# Substitutions in a nanobody against a Streptomyces glycosyl hydrolase

The target, a Streptomyces glycosyl hydrolase or one domain of it: MSTSHTPNFLLDGLTPADEPSAKAESDIALWDDLFSSLTEHHTPDGKQSFLVIHDGSATWGIPGAPQLIALHITRDLTARTFRIEQADHPTMPFAQLWLVSRGCPPDAIQLPEDQHIEPADALTIRIEDQIRHSGTRYEIKDHYTHDSVPYETWVMVRDSDPSAADLPVRIFLEETDFDAFTYTVREGAFRDGTSANQWLFDRDTPLPEPPEHLVSADRRTRAALARSTTGQSATAASVHAPAAGSAPSPGAPSHRRGGRS

The starting binder, a nanobody (VHH): QVQLQESGGGLVQAGGSLRLSCAASGRTSGIPAMAWFRQTPGKEREFVAAIDWLYGVTLYADSVKGRLTISRGNAKNTVSLQMNVLKPDDTAVYYCAAAVSMSGKTYDYWGQGTQVTVSS

The predicted pose of the binder on its target:
Amino acid sequence: MSTSHTPNFLLDGLTPADEPSAKAESDIALWDDLFSSLTEHHTPDGKQSFLVIHDGSATWGIPGAPQLIALHITRDLTARTFRIEQADHPTMPFAQLWLVSRGCPPDAIQLPEDQHIEPADALTIRIEDQIRHSGTRYEIKDHYTHDSVPYETWVMVRDSDPSAADLPVRIFLEETDFDAFTYTVREGAFRDGTSANQWLFDRDTPLPEPPEHLVSADRRTRAALARSTTGQSATAASVHAPAAGSAPSPGAPSHRRGGRS
Amino acid sequence: QVQLQESGGGLVQAGGSLRLSCAASGRTSGIPAMAWFRQTPGKEREFVAAIDWLYGVTLYADSVKGRLTISRGNAKNTVSLQMNVLKPDDTAVYYCAAAVSMSGKTYDYWGQGTQVTVSS
Repeated sequence: MSTSHTPNFLLDGLTPADEPSAKAESDIALWDDLFSSLTEHHTPDGKQSFLVIHDGSATWGIPGAPQLIALHITRDLTARTFRIEQADHPTMPFAQLWLVSRGCPPDAIQLPEDQHIEPADALTIRIEDQIRHSGTRYEIKDHYTHDSVPYETWVMVRDSDPSAADLPVRIFLEETDFDAFTYTVREGAFRDGTSANQWLFDRDTPLPEPPEHLVSADRRTRAALARSTTGQSATAASVHAPAAGSAPSPGAPSHRRGGRS
Repeated sequence: QVQLQESGGGLVQAGGSLRLSCAASGRTSGIPAMAWFRQTPGKEREFVAAIDWLYGVTLYADSVKGRLTISRGNAKNTVSLQMNVLKPDDTAVYYCAAAVSMSGKTYDYWGQGTQVTVSS
């Protein structure tokens, strides 16, 4: 798949410093017309680059696969070598978190303001900021991207924050409305992966709101938005819930909790 | 059921500019991406440009890169194609298209087309 957003890796004249970086360079050369740059930050000294890439082939034969790649490139300009570290991510806030944890300024890897779908409300913005600033709090256990109607991505994590001790499994549910040109992100809290997977399969109740939110105005806003999300018929996606979440997962029950389209 | 309506075609001198617009109506909540194609008589329809709404990624055919710009239009559910430095070879019927899936490589809805004629 060809794009006009060609990533600028800035590798010309440099050689890989290690075998993983040589493999990453080879993969970039092989697949370059399938990658689209969503945001890039290059340090003025030329020593580091931070990129978020959309992989246009991610779901070819692998339904639900993560479609974003975060890359951190470091360069030794004296030795004229580079290193590439990369990881797949199911949503933009997790890709941004990965880069921030490697020293990227958070403001440097924002999506351009126009031409893409926008957050529907302040709660979505708050949850995405929560993810971007979460450090090592969340460990992704599973995810699924339903990239047809109804469009959604869910990410299941183990939450290591002490406030989450009673309900340490969280689902971040991103739902997209291309007619309204907006998306929402909501957080659900569960006792374990089994209960989270059951909710993903059934979708017949509201996403259970985390109990630790104590600011009454924020809680009211979140509760009202959770009711709105419930009104969308929960089986919007066939869902797949592998326990480890490390490999692409074929055949997840990609149905809506009463689905649209 | 999605309906697509193009506008903005016409006659222009070589080197000139036009802006095409395409408005989608109907069940547009299921449209993640829109595109422009063009066709000259006797030839197959050829890809010109595409945009997705999720990340704003744009794609262009090599023959138009740098001269044509696809973007979200000013009105809801509208895509625009700014055409600059037009050449006689750009003469064609321009079609708007919409896809219902990010994972497919096909466009499911098509407009009626608008004629662009570039005189030398």

Numbering runs sequentially along each chain, without an antibody scheme. At the outset, the binder's CDR1 and CDR2 loops meet an aromatic patch of target Tyr151, Phe178 and Phe181. CDR2 also reaches target His5, Leu38 and Ile117, while CDR3 lies by target Trp60, Asp147 and Tyr151.

All structures and outcomes here are computed, and none has been measured. Each candidate is made from, and compared with, the baseline, meaning the best design so far. Substitutions are always in the binder.

## p.Arg27Met

Arg27 in CDR1 has no consistent contact with the target. Does p.Arg27Met cost us anything in binding?

Prediction: No, binding holds, and the baseline stays. Met27 finds no lasting partner either, which may explain the indifference. Hydrogen bonds from binder Thr28 to target Asp179 and binder Thr58 to target His5 disappear without evident cost.

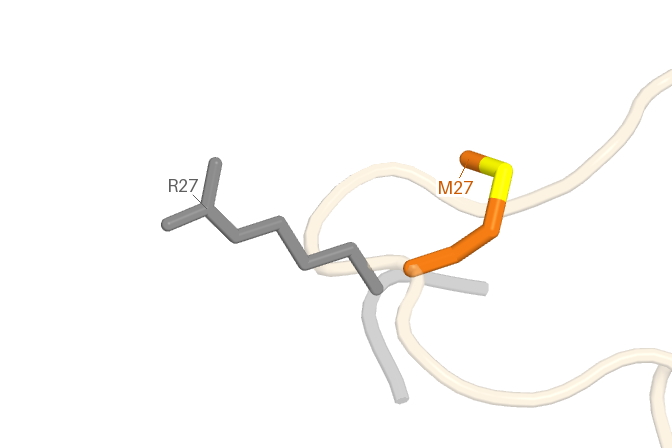
The p.Arg27Met site, with the old side chain gray and the new one orange; target residues, blue in close-ups, are too distant to appear. Each close-up shows one of several predicted models, with close polar atoms joined by dashes; some don't hold up in repeat predictions, and the text doesn't count them.

## p.Thr58Gln

Thr58 in CDR2 hydrogen-bonds to target His5 through both backbone and side chain. What does p.Thr58Gln do to affinity?

Prediction: Nothing meaningful, so Thr58 stays. Gln58 bonds through its backbone to target Ser4 instead, apparently trading one polar attachment for a comparable one.

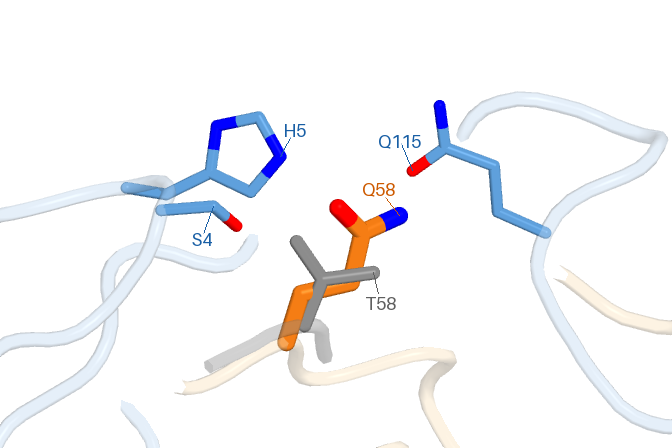
p.Thr58Gln with target Ser4, His5 and Gln115.

## p.Pro32Tyr

Pro32 in CDR1 rests against target Tyr151 and Phe178. Is p.Pro32Tyr a neutral change for binding?

Prediction: No, it is strongly detrimental and is dropped. The complex cannot be modelled with confidence, so new contacts are unknown. Tyrosine may be too bulky here, and it also removes proline's restraint on the loop.

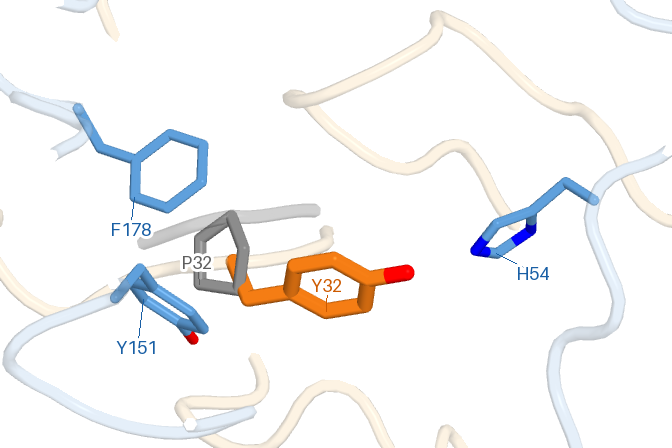
p.Pro32Tyr with target His54, Tyr151 and Phe178.

## p.Ser29Ile and p.Ile31Leu

In CDR1, Ser29 grazes target Val149, Tyr151, Phe178 and Asp179, and Ile31 brushes Phe178. Would swapping the baseline for this double variant improve our hit?

Prediction: No, it is a lateral move, and neither substitution is kept. Ile29 settles against target Val149, while Leu31 remains marginal. New contacts with target Met1 and Ser2 may offset lost hydrogen bonds to target His5, Ile117 and Asp179.

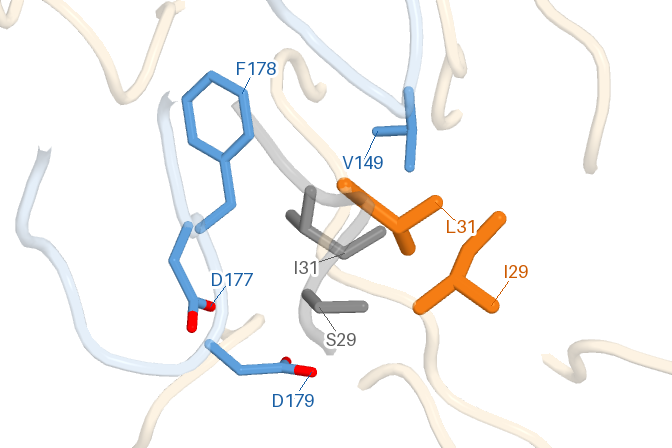
p.Ser29Ile and p.Ile31Leu with target Val149, Asp177, Phe178 and Asp179.

## p.Met102Ile

Met102 in CDR3 shares a backbone hydrogen bond with target Asp147. Does p.Met102Ile cost us any binding?

Prediction: No, it gains binding and becomes the baseline. Ile102 gives up that bond and lies against target His54, while binder Gly104 gains a backbone bond with target Gly56. The stiffer, branched side chain may seat the loop better against the histidine ring.

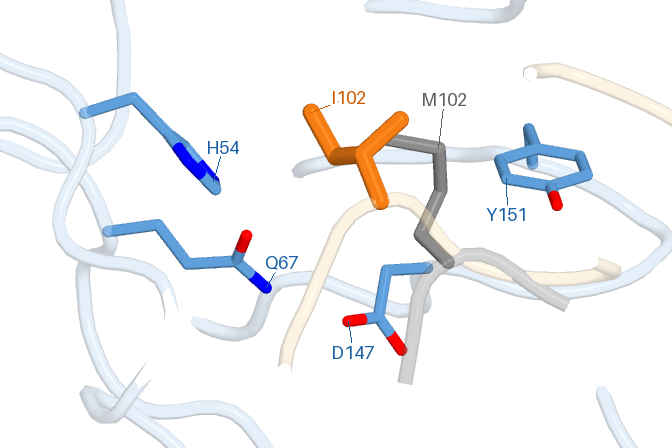
p.Met102Ile with target His54, Gln67, Asp147 and Tyr151.

## p.Gly56Thr

The binder's Gly56, in CDR2, only skims target His5, Gln115 and His116. What does p.Gly56Thr do to affinity?

Prediction: It lowers affinity, so glycine stays. Thr56 hydrogen-bonds to the backbone of target Gln115, but binder Val57 and Thr58 lose contacts with target His5, and the new bond from binder Gly104 goes too. The loop may need a backbone shape that glycine adopts most easily.

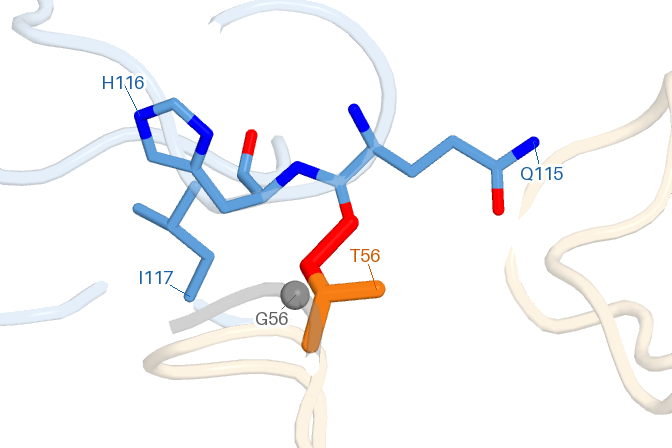
p.Gly56Thr with target Gln115, His116 and Ile117.

## p.Ser103Val

Ser103 in CDR3 hydrogen-bonds to target Thr59 and, through its backbone, to target Arg256. Is p.Ser103Val neutral for binding?

Prediction: No, it is beneficial, and Val103 joins Ile102 in the baseline. Valine makes only light contact with target His54, Gly56, Thr59, Trp60, Gln67 and Asp147. Elsewhere, binder Trp53 gains contact with target Gln115, and binder Gly30 loses a bond to target Tyr151. These contacts do not clearly explain the gain, though a compact branched residue may steady the loop.

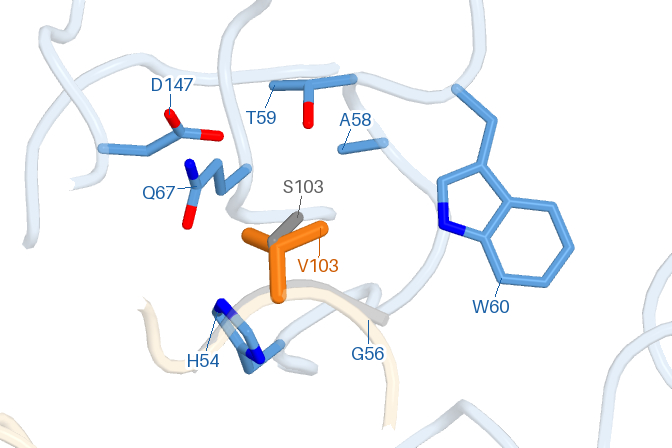
p.Ser103Val with target His54, Gly56, Thr59, Trp60, Gln67 and Asp147.

## p.Leu54Phe

Leu54 in CDR2 nestles among target Ile117, Tyr151 and Phe178. Would adopting p.Leu54Phe improve our hit?

Prediction: No, it is a major setback, and leucine stays. No reliable binding arrangement emerges. Phenylalanine is hydrophobic too, but its broad, rigid ring probably fits this space poorly.

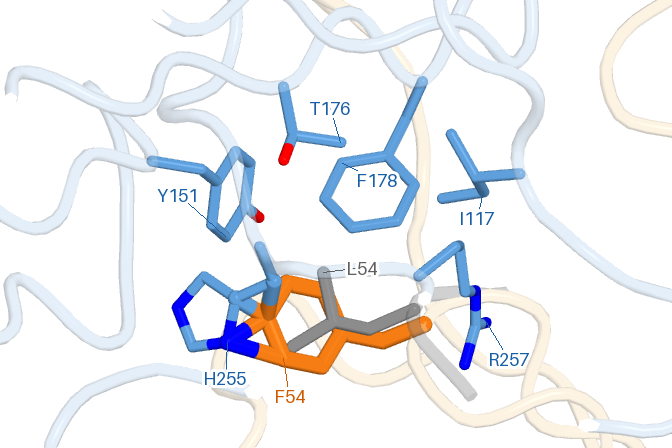
p.Leu54Phe with target Ile117, Tyr151, Thr176 and Phe178.

## p.Pro32Leu

The binder's Pro32 still sits against target Tyr151 and Phe178. Does the aliphatic replacement p.Pro32Leu cost us binding?

Prediction: Yes, a great deal, and it is discarded. Leu32 meets the same rings, but binder Ile51 and Trp53 lose contact with target Gln115, and Trp53 loses its backbone bond with target Ile117. As with tyrosine, a larger residue lacking proline's rigidity seems to disturb the fit.

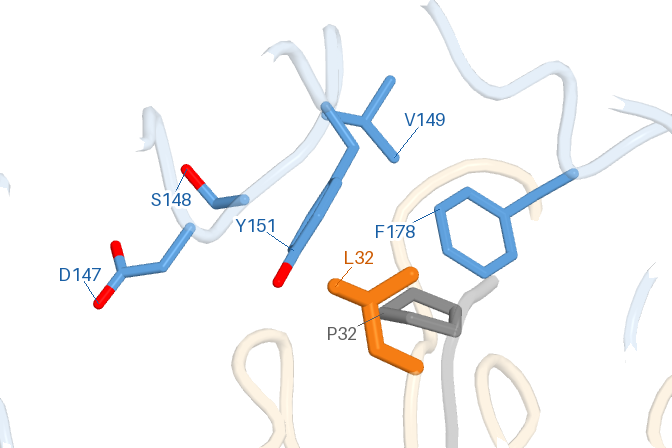
p.Pro32Leu with target Val149, Tyr151 and Phe178.

## p.Ile31Phe

Ile31 in CDR1 makes only glancing contact with target Phe178. What does p.Ile31Phe do to affinity?

Prediction: It lowers affinity sharply, so Ile31 stays. Phe31 gets no better hold on Phe178, while contacts from binder Trp53 to target Gln115 and binder Asn77 to target Asp179 vanish. Since leucine was tolerated in a double variant, the ring may upset the binder's own loop packing.

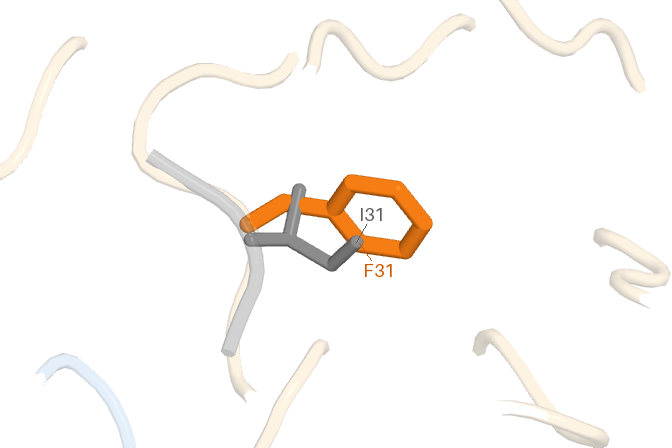
The p.Ile31Phe site, with no target residue near enough to be drawn.

## p.Trp53Ile

Trp53 in CDR2 lies against target Gln115, Phe178 and Phe181 and shares a backbone bond with target Ile117. Is p.Trp53Ile neutral for binding?

Prediction: No, it is severely detrimental, and tryptophan remains. The model cannot place this candidate confidently. Isoleucine probably offers too little surface to replace an indole ring spanning two phenylalanines.

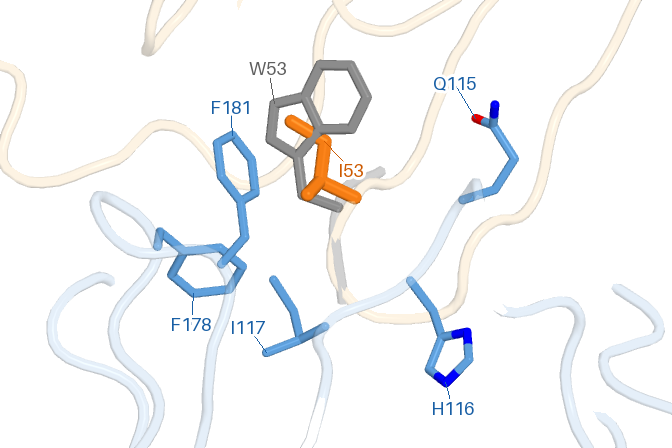
p.Trp53Ile with target Gln115, Ile117, Phe178 and Phe181.

## p.Leu54His

The binder's Leu54 fills the space by target Ile117, Tyr151 and Phe178. Would switching to p.Leu54His improve our hit?

Prediction: No, it is a large setback and is dropped. The docking is again uncertain. Histidine shares phenylalanine's flat shape, which may be the common problem, and it adds polar atoms to a greasy site.

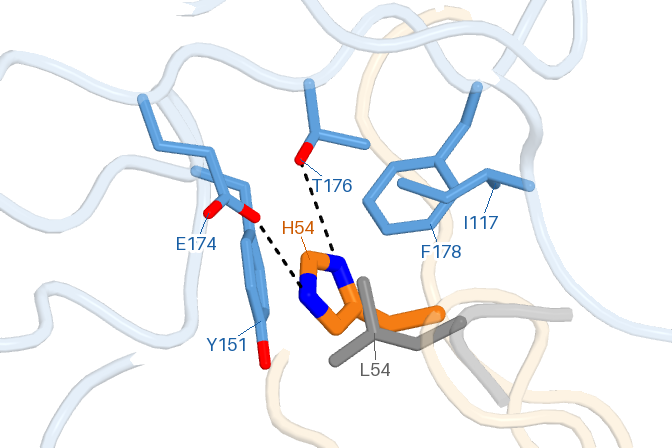
p.Leu54His with target Ile117, Tyr151, Glu174, Thr176 and Phe178.

## p.Val103Met

Val103 in CDR3 lightly touches target His54, Gly56, Thr59, Trp60, Gln67 and Asp147. Does p.Val103Met cost us binding?

Prediction: Yes, much binding is lost, and valine stays. Met103 brushes only target His54. Despite new contacts elsewhere, CDR2 loses its packing with target Gln115 and a backbone bond with target Ile117. The longer chain may shift the whole binder, suggesting that valine's advantage involves compactness.

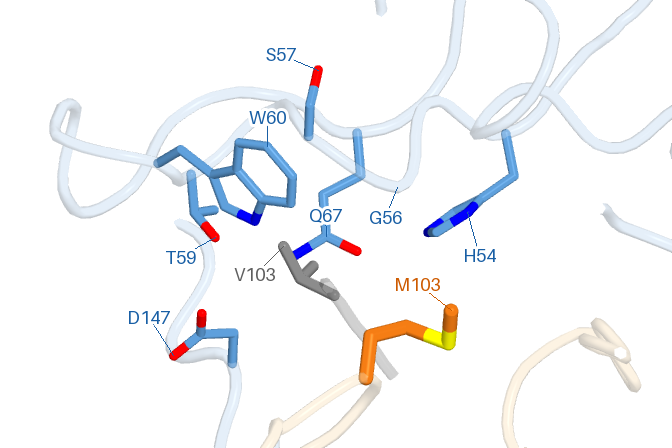
p.Val103Met with target His54, Gly56, Thr59, Trp60, Gln67 and Asp147.

## p.Arg27Met and p.Asp52Glu

Arg27 in CDR1 still has no regular partner, and Asp52 in CDR2 just grazes target Gln115. What does this pair do to affinity?

Prediction: It raises affinity, and both substitutions enter the baseline. Met27 now leans on target Val149, a suitably nonpolar partner, while Glu52 remains at the fringe of Gln115. Binder Ser29 gains a backbone bond with target Asp179, and binder Val100 and Ile102 gain packing with target Val149 and Tyr151, respectively. Neither substitution can take sole credit: Met27 was neutral on an earlier baseline, and Glu52 is untested alone.

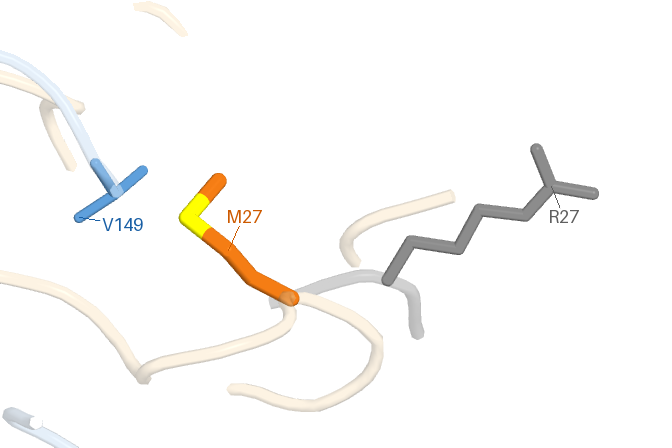
p.Arg27Met, one substitution of the pair, with target Val149.

## p.Gly56Pro and p.Lys105Arg

The binder's Gly56 skims target His5, Gln115 and His116, and Lys105 in CDR3 brushes target Asp33 and Leu34. Is this pair neutral for binding?

Prediction: No, it is strongly detrimental, and neither is kept. Pro56 presses against target Gln115 and His116 and bonds through its backbone to His5. Arg105 hydrogen-bonds to target Ser36 and the Asp33 backbone, and lies along Leu34. However, binder Met27 leaves target Val149, and binder Ser29 loses its backbone bonds with target Phe178 and Asp179. The local gains may come at CDR1's expense, though the responsible substitution is not isolated.

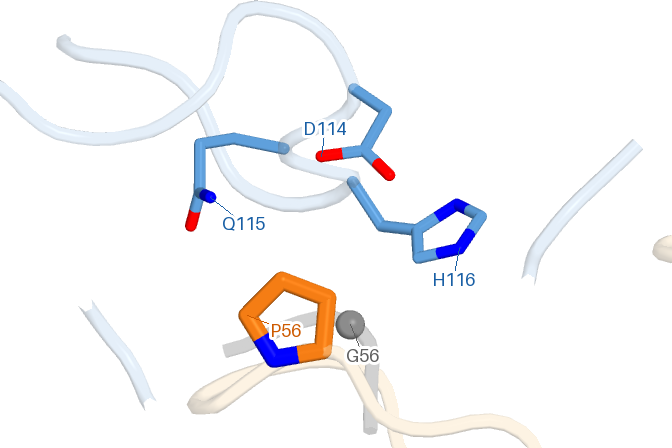
p.Gly56Pro, one substitution of the pair, with target Asp114, Gln115 and His116.

## p.Leu54Ile and p.Gly56Phe

In CDR2, Leu54 contacts target Ile117, Tyr151 and Phe178, while Gly56 lies loosely by target His5, Gln115 and His116. Would swapping the baseline for this double variant improve our hit?

Prediction: No, it is a major setback, and the baseline stands. Ile54 keeps both aromatic partners and forms a backbone bond with target Ile117, and Phe56 spreads across target Asp114 to Ile117. Yet binder Met27 and Ser29 lose the same contacts as in the previous candidate. Replacing glycine is a plausible shared cause, but isoleucine may also contribute.

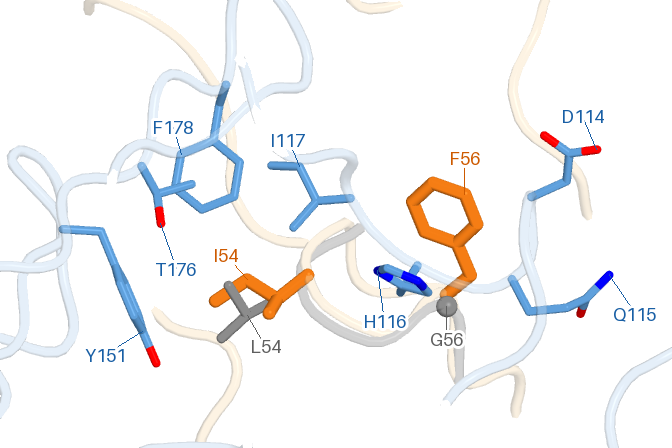
p.Leu54Ile and p.Gly56Phe with target Asp114 to Ile117, Tyr151 and Phe178.

## The resulting design

The best design overall: QVQLQESGGGLVQAGGSLRLSCAASGMTSGIPAMAWFRQTPGKEREFVAAIEWLYGVTLYADSVKGRLTISRGNAKNTVSLQMNVLKPDDTAVYYCAAAVSIVGKTYDYWGQGTQVTVSS

It carries p.Arg27Met, p.Asp52Glu, p.Met102Ile and p.Ser103Val. It is predicted to bind far better than the starting nanobody, and its interface is modelled with confidence.

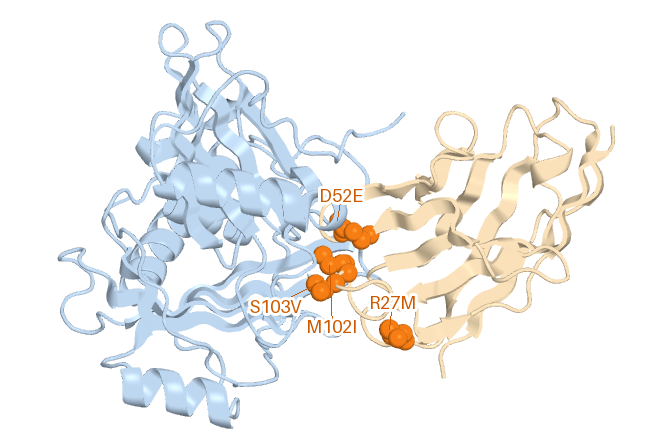
The whole final complex, with the target pale blue, the binder pale orange and the side chains that differ from the start as orange spheres.

## What this target wants from a binder

The predictions favor a closely fitted hydrophobic core around target Ile117, Tyr151, Phe178 and Phe181. On the binder, that means a small, rigid proline at 32, a broad tryptophan at 53 and leucine at 54. Binder Tyr55 extends the interface to target Leu38, His54, Leu68 and Met92, although it was never varied.

In CDR3, they favor compact branched residues: isoleucine at 102, against target His54 and Tyr151, and valine at 103. Met27 and Glu52 are favored as a pair, with the methionine against target Val149. Polar contacts surround the core, including backbone bonds from binder Ser29 to target Phe178 and Asp179 and a salt bridge from framework Lys76 to that aspartate. Binder position 58 accepts threonine or glutamine.

The predictions argue against larger residues at binder position 32, rings at 31 or 54, shrinking Trp53 and lengthening Val103. They also favor keeping the binder's Gly56, since every candidate replacing it fares worse despite new local contacts. An added contact appears worthwhile only when the other loops keep their hold.